Mutating an antibody against a bacterial cold-shock domain

The target was a bacterial protein containing a cold-shock domain, a small fold known for binding single-stranded nucleic acids. The site lay on the face of its beta sheet, where exposed aromatic side chains were bordered by charged loops. The binder was an antibody Fv, and residues are numbered sequentially along each chain, not by an antibody convention. All structures and effects on binding came from computation, not from experiment.

Target sequence: MISGKIIWYSEIKGFGFIEMENGENIFVHRSGLKGIYGGLKPDQKVEFETKQGEKGLFAFNVKSTD

Starting design: VH: EVQLQESGPGLVKPGGSLSLSCAASGFTFKKYIMSWVRQTPERGLEWVAYIFPGNVRSYAPSTVKGRFTVSRDNAKNTLYLQMNSLTSEDTAVYYCAADDENSPIGLEYWGQGTLVTVSS VL: DIQMTQSPASLSASVGDRVTITCRASENVDIYLAWYQQKPGKSPKLLVYNADSLQEGVPSRFSGSGSGTDFSLTISSLQPEDFATYYCQHDDVLPVTFGSGTKLEIK

Predicted complex (target, then binder):
């Protein structure tokens, strides 16, 4: 599990970005959220896994740690 | 009334650099996803870059190859594109466009475009 | 990247005709497909979003349809002001891509 915080997420667009501890940003799609209801807010702390997809690195199994 | 106005038109030699700007009004700029899209007769419309709220940037990887940087100044309601190491394939009309993060509508607002010419 | 294939590349039609332009995505984009109109010397104008939703101010003679990989834009009764190039664009995932365009010419 990797730690990070939400930079931006839109419930209507269904995606957003997480800032990892190393300062790099990673994409998250709504399908990669686990047990999160009502969306994600900026600066919300999360833990997640990463996978290399066809379109680049993405986050999945994203869980709130707040 | 929403307005987007590109500036920074240019004729630039290959290998040169150019900075574009886009002044925005009529909406809450910092809440919008901003984009640069370019167009040529040969290739049509081609996405160049997005910049999201929180200053996350996304680039068309095969197109810009680390040569372009998108940025925004939310205090001035201005979007920027810095273009370096330009080639003739970068000759295009460049559009500024806006996408409301809270709407299913995509690129709803477009500027008038600015011509960038890269020529010897 | 998702490729967007438009057909036809160009089309000639008369005022009053019903015309249909198609767009095929190389991958499933669900309903996340937009249509733009562009007249010579002007910037693109959004017509349709989410496959079948008309943008405010767009005449009701325009309609979009489709989901998944196959989409169409229909003009039910062509008007002189509809002479333009039409582009589809998916926005389901990044990077977004545009179709190559369909140039509509009026006979």
């Amino acid at each position: 599990m990797i730690s990070g915080k939400i930079i931006w997420y839109s419930e209507i667009k269904g995606f957003g970005f997480i800032e990892m501890e190393n300062g790099e940003n990673i994409f998250v799609h709504r399908s990669g959220l686990k047990g999160i209801y009502g969306g994600l807010k900026p600066d919300q702390k999360v833990e997640f896994e990463t996978k290399q997809g066809e379109k680049g690195l993405f986050a999945f199994n994203v869980k709130s740690t707040d | 009334e929403v307005q987007l106005q590109e500036s920074g038109p240019g004729l630039v030699k290959p290998g040169g650099s150019l900075s574009l700007s886009c002044a925005a009004s009529g909406f809450t700029f910092k809440k919008y996803i901003m984009s640069w899209v370019r167009q040529t007769p040969e290739r049509g419309l081609e996405w160049v870059a997005y910049i999201f709220p929180g200053n996350v940037r996304s680039y068309a990887p095969s197109t810009v190859k680390g040569r372009f940087t998108v940025s925004r100044d939310n205090a001035k309601n201005t979007l920027y594109l810095q273009m370096n190491s330009l080639t003739s394939e970068d000759t295009a009309v460049y559009y500024c466009a806006a996408d409301d993060e809270n709407s299913p509508i995509g690129l709803e607002y477009w500027g008038q475009g600015t011509l960038v010419t890269v020529s010897s | 990247d998702i490729q967007m294939t438009q057909s036809p590349a160009s089309l000639s039609a008369s005022v009053g005709d019903r015309v249909t332009i198609t767009c095929r995505a190389s991958e499933n984009v669900d309903i996340y497909l937009a249509w733009y109109q562009q007249k010579p010397g002007k910037s693109p104008k959004l017509l349709v979003y989410n496959a079948d939703s008309l943008q405010e101010g767009v005449p009701s003679r325009f309609s979009g349809s489709g989901s998944g990989t196959d989409f169409s834009l229909t003009i039910s009764s062509l008007q002189p002001e509809d002479f333009a190039t039409y582009y589809c664009q998916h926005d389901d995932v990044l990077p977004v891509t545009f179709g190559s365009g369909t140039k509509l010419e009026i006979k």

At the outset, heavy Ile33, heavy Phe52, heavy Pro53 and heavy Val56 covered a patch formed by target Ile7, Trp8, Phe15 and Phe17. The heavy CDR3 loop met target Trp8, Ser10 and Lys13. Each step was compared with the parent, the best design up to that point, and its mutations were kept only if they improved on it.

The first step combined heavy Gly54Arg, Ile105Ser and Glu108Asp, and predicted affinity was lower. In the parent, heavy Gly54 had grazed target Ile7, heavy Ile105 had made a backbone hydrogen bond to target Lys13, and heavy Glu108 had no lasting contact. The variant could not be placed reliably on the target, and no single mutation could be blamed.

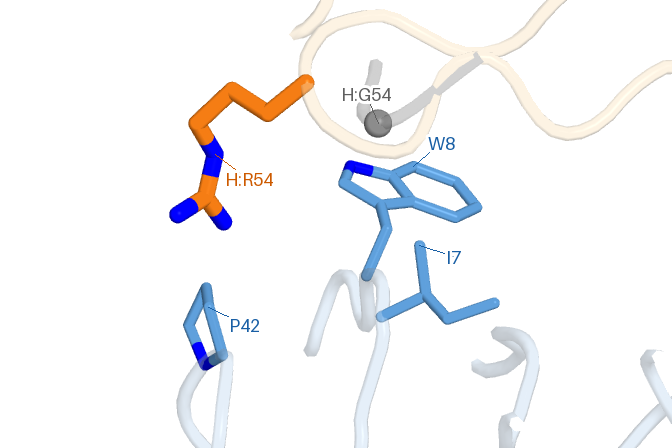
Heavy Gly54Arg overlaid on the parent's pose near target Ile7, Trp8 and Pro42, with the old side chain gray, the new one orange and target residues blue. The close-ups each come from a single predicted structure, whose polar contacts are dashed; some don't hold up in repeat predictions, and the text doesn't count them.

Heavy Gly54Lys with heavy Glu101Arg was expected to hurt. Heavy Glu101 had rested against target Trp8, hydrogen bonded to it, and made a backbone hydrogen bond to target Ser10. Reversing its charge near target Lys13 may have been unfavorable, but no dependable structure emerged, and the two mutations were not separated.

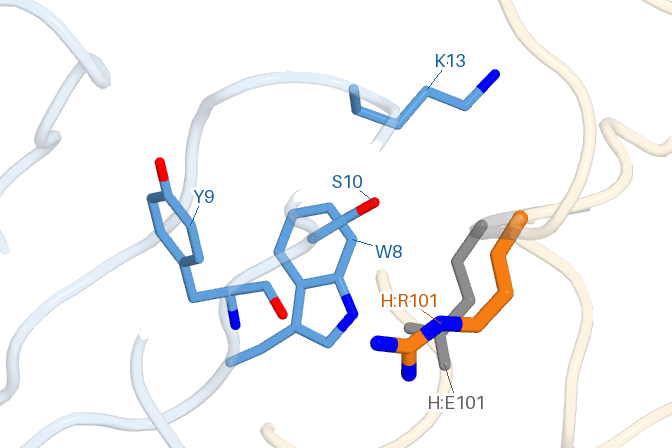
Heavy Glu101Arg overlaid on the parent's pose, with target Trp8, Tyr9, Ser10 and Lys13.

On its own, heavy Asp99Val was predicted to be deleterious. The aspartate had formed a salt bridge with target Lys13, which valine cannot do, and the variant's binding mode became uncertain. This suggested that the lysine needed an acidic partner here.

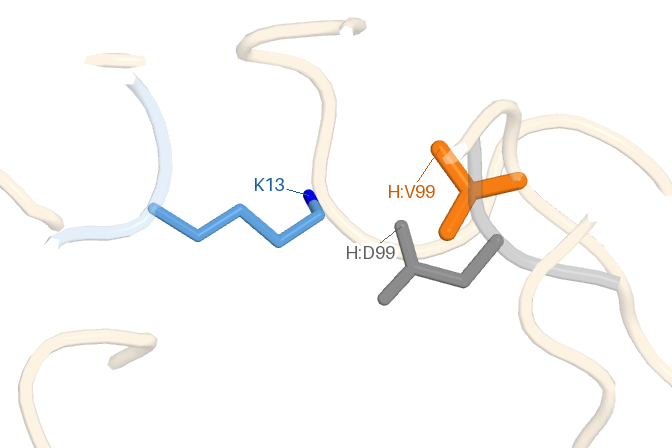
Heavy Asp99Val beside target Lys13.

Heavy Val56Tyr and Asp100Arg together made the antibody less likely to bind, by the model. Heavy Val56 had fitted against target Ile7 and Phe17, while heavy Asp100 had only brushed target Lys13. Tyrosine may have been too bulky, or arginine may have repelled the lysine, but there was no trustworthy pose to decide between them.

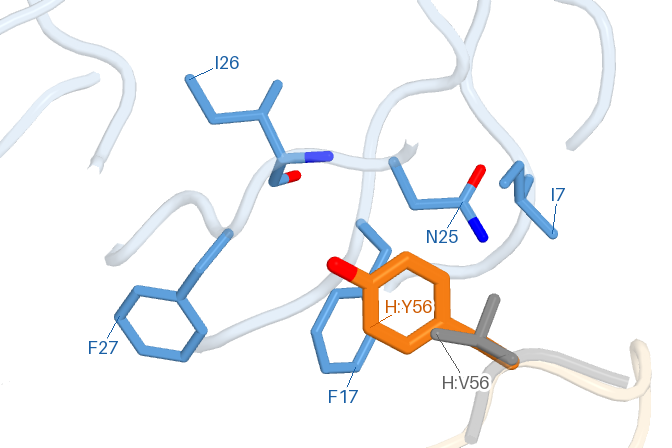
Heavy Val56Tyr overlaid on the parent's pose, with target Ile7, Phe17, Asn25 and Phe27.

With light Val93Trp, predicted affinity was much higher. The valine, in light CDR3, had scarcely reached target Lys55, whereas tryptophan lay against target Phe27, His29, Lys55 and Phe58. Its broad indole ring probably covered an aromatic surface that valine was too small to use.

Polar contacts also appeared elsewhere. Light Asp30 formed a salt bridge with target Arg30, and backbone hydrogen bonds joined light Asp92 to target His29 and heavy Asp100 to target Lys13. One side chain thus seemed to have seated several loops more closely, and this variant became the parent.

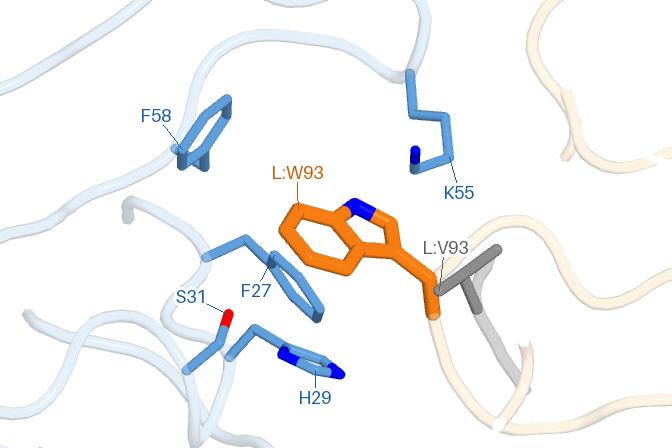
Light Val93Trp among target Phe27, His29, Lys55 and Phe58.

Heavy Gly106Tyr, made with light Asp92Ala and Trp93Ser, was predicted to be strongly deleterious. The step removed both the new indole and the carboxylate of light Asp92, a residue that had hydrogen bonded to target His29 and paired with target Arg30. It also added bulk where heavy Gly106 had skimmed target Lys13. No convincing complex resulted, plausibly because light CDR3 had lost much of its hold.

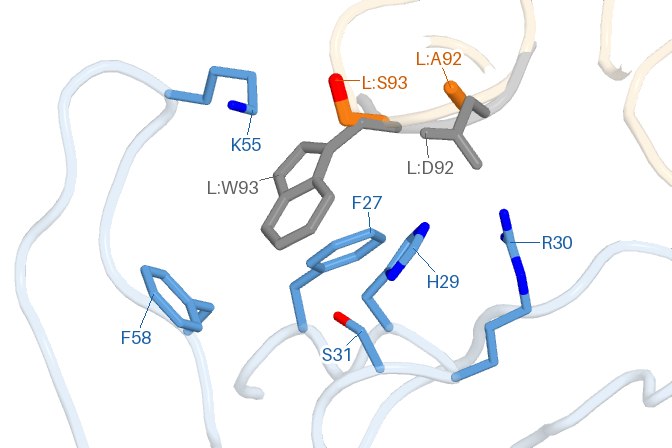
Light Trp93Ser and Asp92Ala overlaid on the parent's pose, with target Phe27, His29, Arg30, Lys55 and Phe58.

Heavy Val56Ile plus heavy Ser103Thr was predicted to be neutral. Isoleucine kept the contacts with target Ile7 and Phe17 and also reached target Trp8. Threonine preserved the backbone hydrogen bond to target Lys13, although the one from heavy Ile105 was lost. Neither mutation was kept.

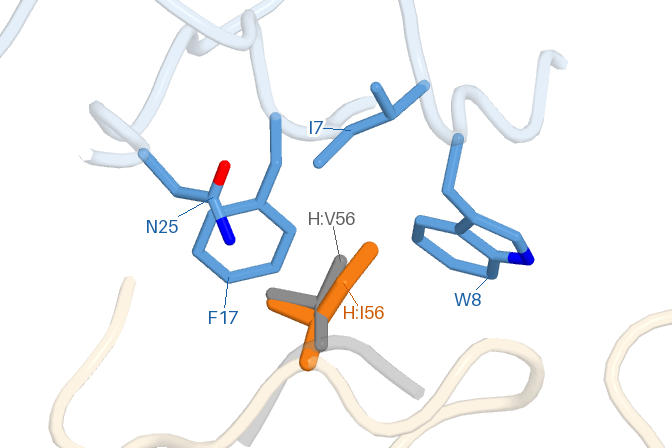
Heavy Val56Ile with target Ile7, Trp8, Phe17 and Asn25.

Tried alone, heavy Val56Ile left predicted affinity about the same. The larger side chain again touched target Trp8, so the added contact apparently offered little to a ring that other heavy-chain residues already covered. The parent retained its valine.

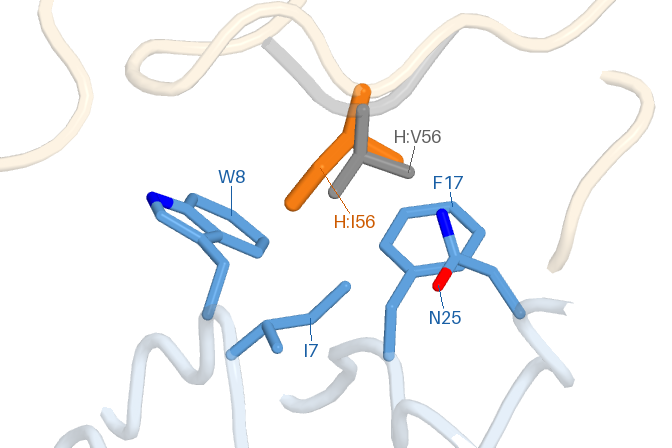
Heavy Val56Ile near target Ile7, Trp8, Phe17 and Asn25.

Light Tyr32Arg together with light Asp91Asn was expected to help. The tyrosine had simply leaned on target Arg30. Arginine kept that contact and added hydrogen bonds to the backbone of target Ile12 and Lys13. A long side chain ending in several donors suits the exposed carbonyls of a loop, and this may have outweighed the like charge of target Arg30. Light residue 91 remained in marginal contact with target Lys13 and Phe15, though the loss of its charge could also have mattered. Both mutations were carried forward.

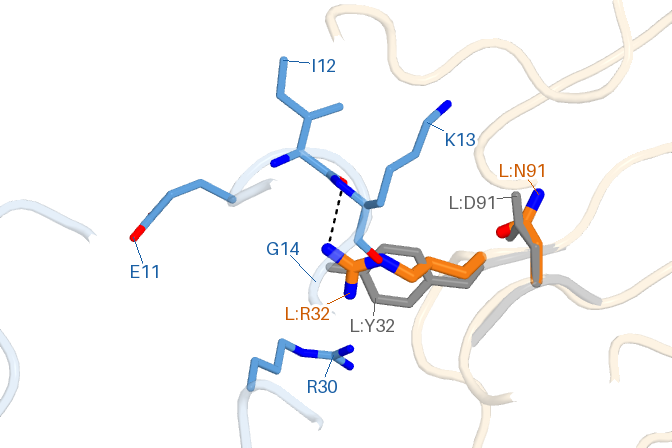
Light Tyr32Arg and Asp91Asn with target Glu11, Ile12, Lys13, Gly14 and Arg30.

Predicted affinity was far lower after heavy Phe52Arg, heavy Asp100Glu and light Asp92Glu. Heavy Phe52 had nestled among target Trp8, Phe15 and Phe17, a nonpolar setting probably ill suited to a charge. The other two mutations kept their charge but lengthened residues that had bonded to target Lys13, His29 and Arg30. The model settled on no clear arrangement, so the share of each was unknown.

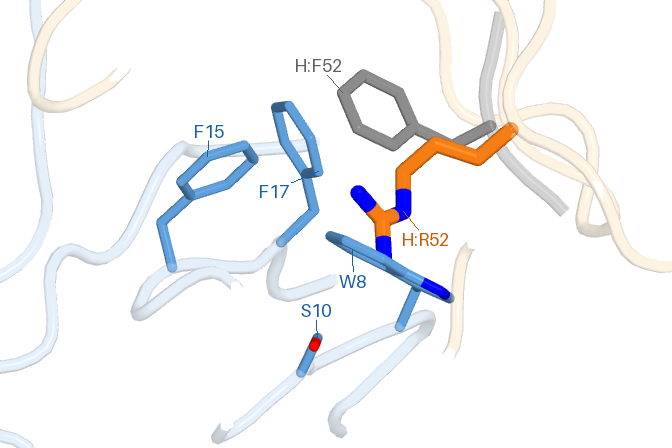
Heavy Phe52Arg overlaid on the parent's pose, with target Trp8, Ser10, Phe15 and Phe17.

Heavy Pro104Ile, with light Glu27Arg and Leu94Val, made binding much less likely in the model. Light Leu94 had spanned target Phe15, Phe17 and Phe27, and the shorter valine lost target Phe17. Light residue 27 traded a salt bridge with target Lys55 for one with target Glu54, leaving a like charge nearby in either case. Heavy residue 104 still met target Ile12. Elsewhere, light Pro95 replaced light Ile2 against target Lys55, and light Arg32 no longer rested on target Arg30. Poorer coverage of the phenylalanines was a plausible cause, but it was not isolated.

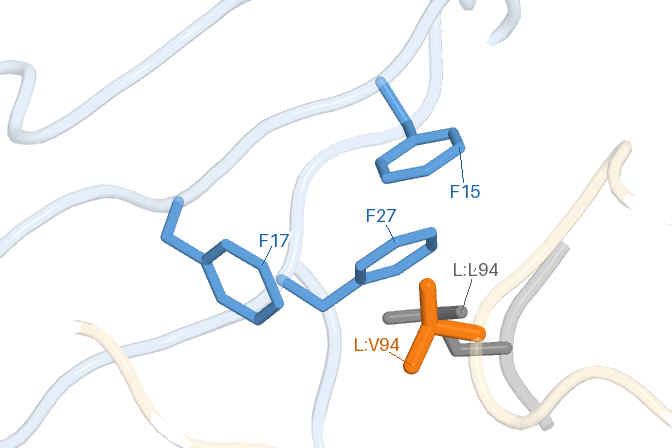
Light Leu94Val with target Phe15, Phe17 and Phe27.

The single mutation heavy Asn102Asp was predicted to be neutral and was not kept. Both side chains only grazed target Ile12, so the new charge had no evident partner.

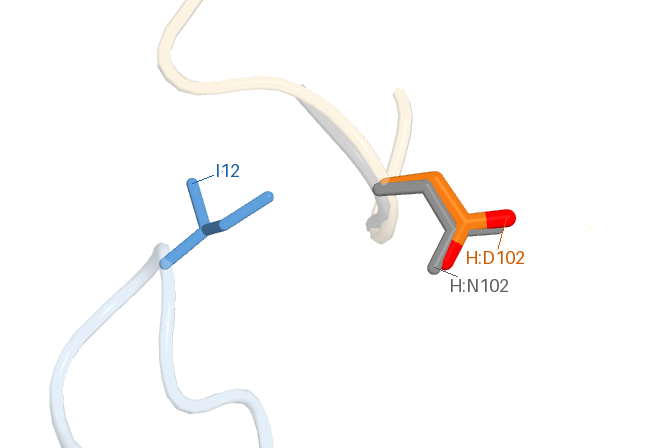
Heavy Asn102Asp beside target Ile12.

The combination of heavy Gly54Lys, Arg57Val and Asn102Asp was predicted to be beneficial. Where glycine had hardly met the target, lysine laid its hydrocarbon stem against target Ile7 and formed a salt bridge with target Asp43. Neither of the other new residues made a stable contact. Heavy CDR3 also adjusted: heavy Pro104 gained contacts with target Ser10 and Lys13, heavy Glu101 exchanged its earlier contacts with target Trp8 for a backbone hydrogen bond, and heavy Asp100 lost its bond to target Lys13.

The lysine offered the most visible explanation, but it was never tested alone. Both lysine and arginine at heavy position 54 had appeared in earlier losing combinations, so any benefit probably depended on the surrounding sequence or had been masked by the accompanying mutations. All three mutations entered the parent.

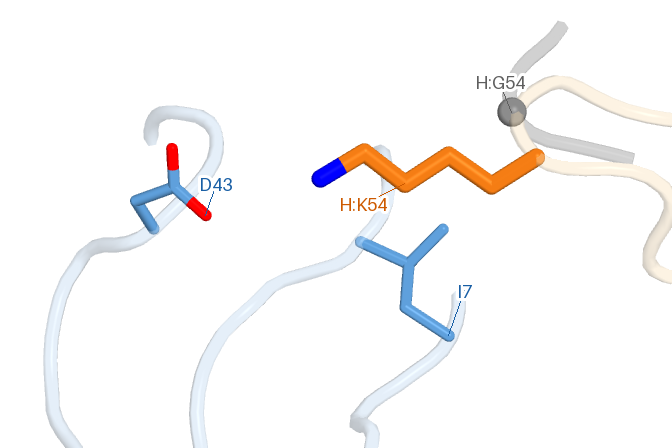
Heavy Gly54Lys with target Ile7 and Asp43.

Heavy Pro53Ile lowered predicted affinity. Both residues lay against target Trp8, so that contact did not explain the result. However, the heavy CDR3 adjustments of the previous step were reversed. The rigid proline ring may have maintained a CDR2 shape on which the neighboring loop depended.

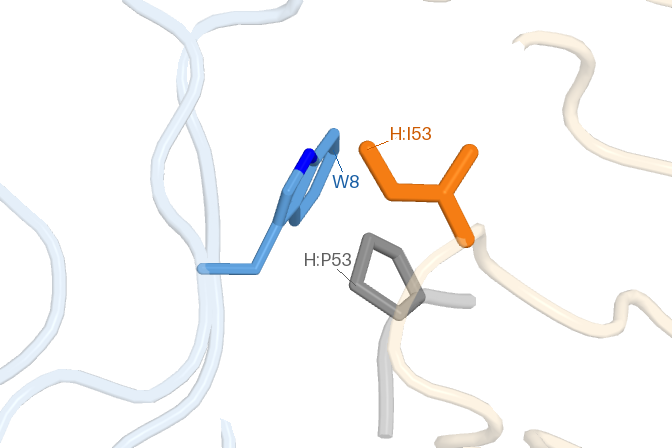
Heavy Pro53Ile beside target Trp8.

Heavy Phe52Leu and Ile105Val, combined with light Leu94Phe, were expected to hurt considerably. Heavy residue 52 lost target Phe15, and light residue 94, although larger, kept only target Phe27 from its group of phenylalanines. Heavy residue 105 stayed at the fringe of target Ile12. Among other shifts, heavy Tyr50 reached target Phe17, but heavy Pro53 left target Trp8 and light Asp30 lost its salt bridge to target Arg30. All the new side chains were hydrophobic, which suggested that shape mattered as well as nonpolar character.

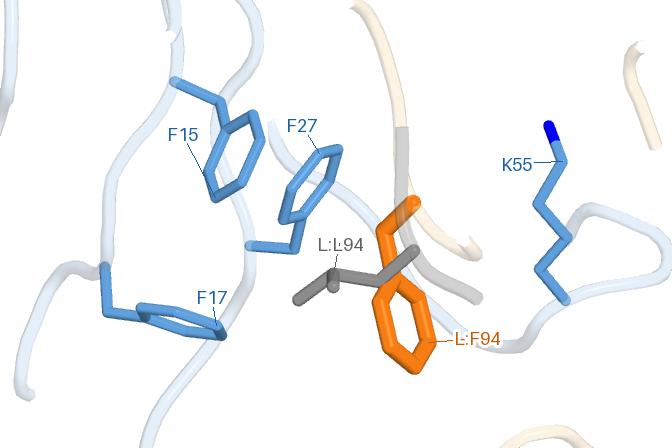
Light Leu94Phe with target Phe15, Phe17, Phe27 and Lys55.

A variant carrying heavy Asp99Thr, light Asp30Gly and light Leu94Val was far less likely to bind, by the model. It lacked the carboxylates that had paired these positions with target Lys13 and Arg30, and it shortened the side chain lying over the target phenylalanines. Its placement on the target was unresolved, and any of these losses could have contributed.

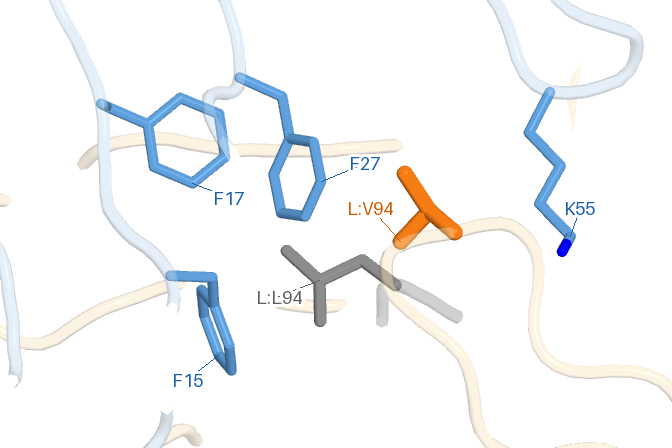
Light Leu94Val with target Phe15, Phe17, Phe27 and Lys55.

The best design overall carried heavy Gly54Lys, Arg57Val and Asn102Asp with light Tyr32Arg, Asp91Asn and Val93Trp. Its predicted affinity was much higher than that of the starting design, and its interface was modelled with confidence.

Final design: VH: EVQLQESGPGLVKPGGSLSLSCAASGFTFKKYIMSWVRQTPERGLEWVAYIFPKNVVSYAPSTVKGRFTVSRDNAKNTLYLQMNSLTSEDTAVYYCAADDEDSPIGLEYWGQGTLVTVSS VL: DIQMTQSPASLSASVGDRVTITCRASENVDIRLAWYQQKPGKSPKLLVYNADSLQEGVPSRFSGSGSGTDFSLTISSLQPEDFATYYCQHNDWLPVTFGSGTKLEIK

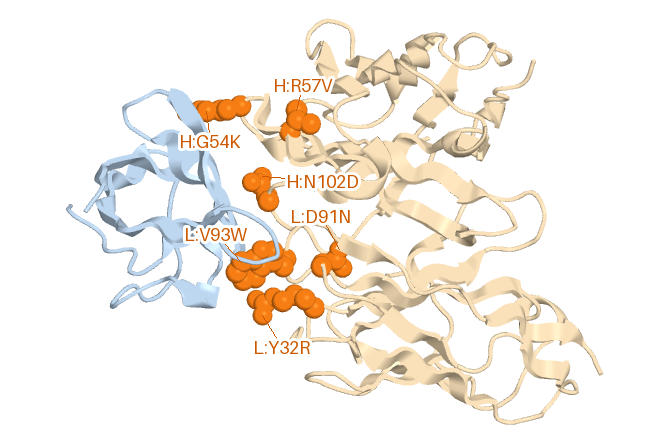
The final complex, with the target pale blue, the binder pale orange and side chains that differ from the start as orange spheres.

Above all, the predictions favored closely fitted coverage of the target's aromatic face. The clearest gain came from tryptophan at light 93, against target Phe27, His29, Lys55 and Phe58. Proline was preferred to isoleucine at heavy 53, and either valine or isoleucine served at heavy 56. Heavy Phe52 and light Leu94 also appeared worth keeping, although they were only ever changed alongside other residues.

Around that core, the predictions favored aspartate at heavy 99 for target Lys13. On evidence from combined mutations, they also favored aspartates at light 30 and light 92 for target Arg30, arginine at light 32 for the target's loop backbone, and lysine at heavy 54 for target Asp43. They argued against removing those acidic partners, introducing arginine at heavy 100 or heavy 101, and shrinking, charging or greatly enlarging the side chains already fitted to the target's rings.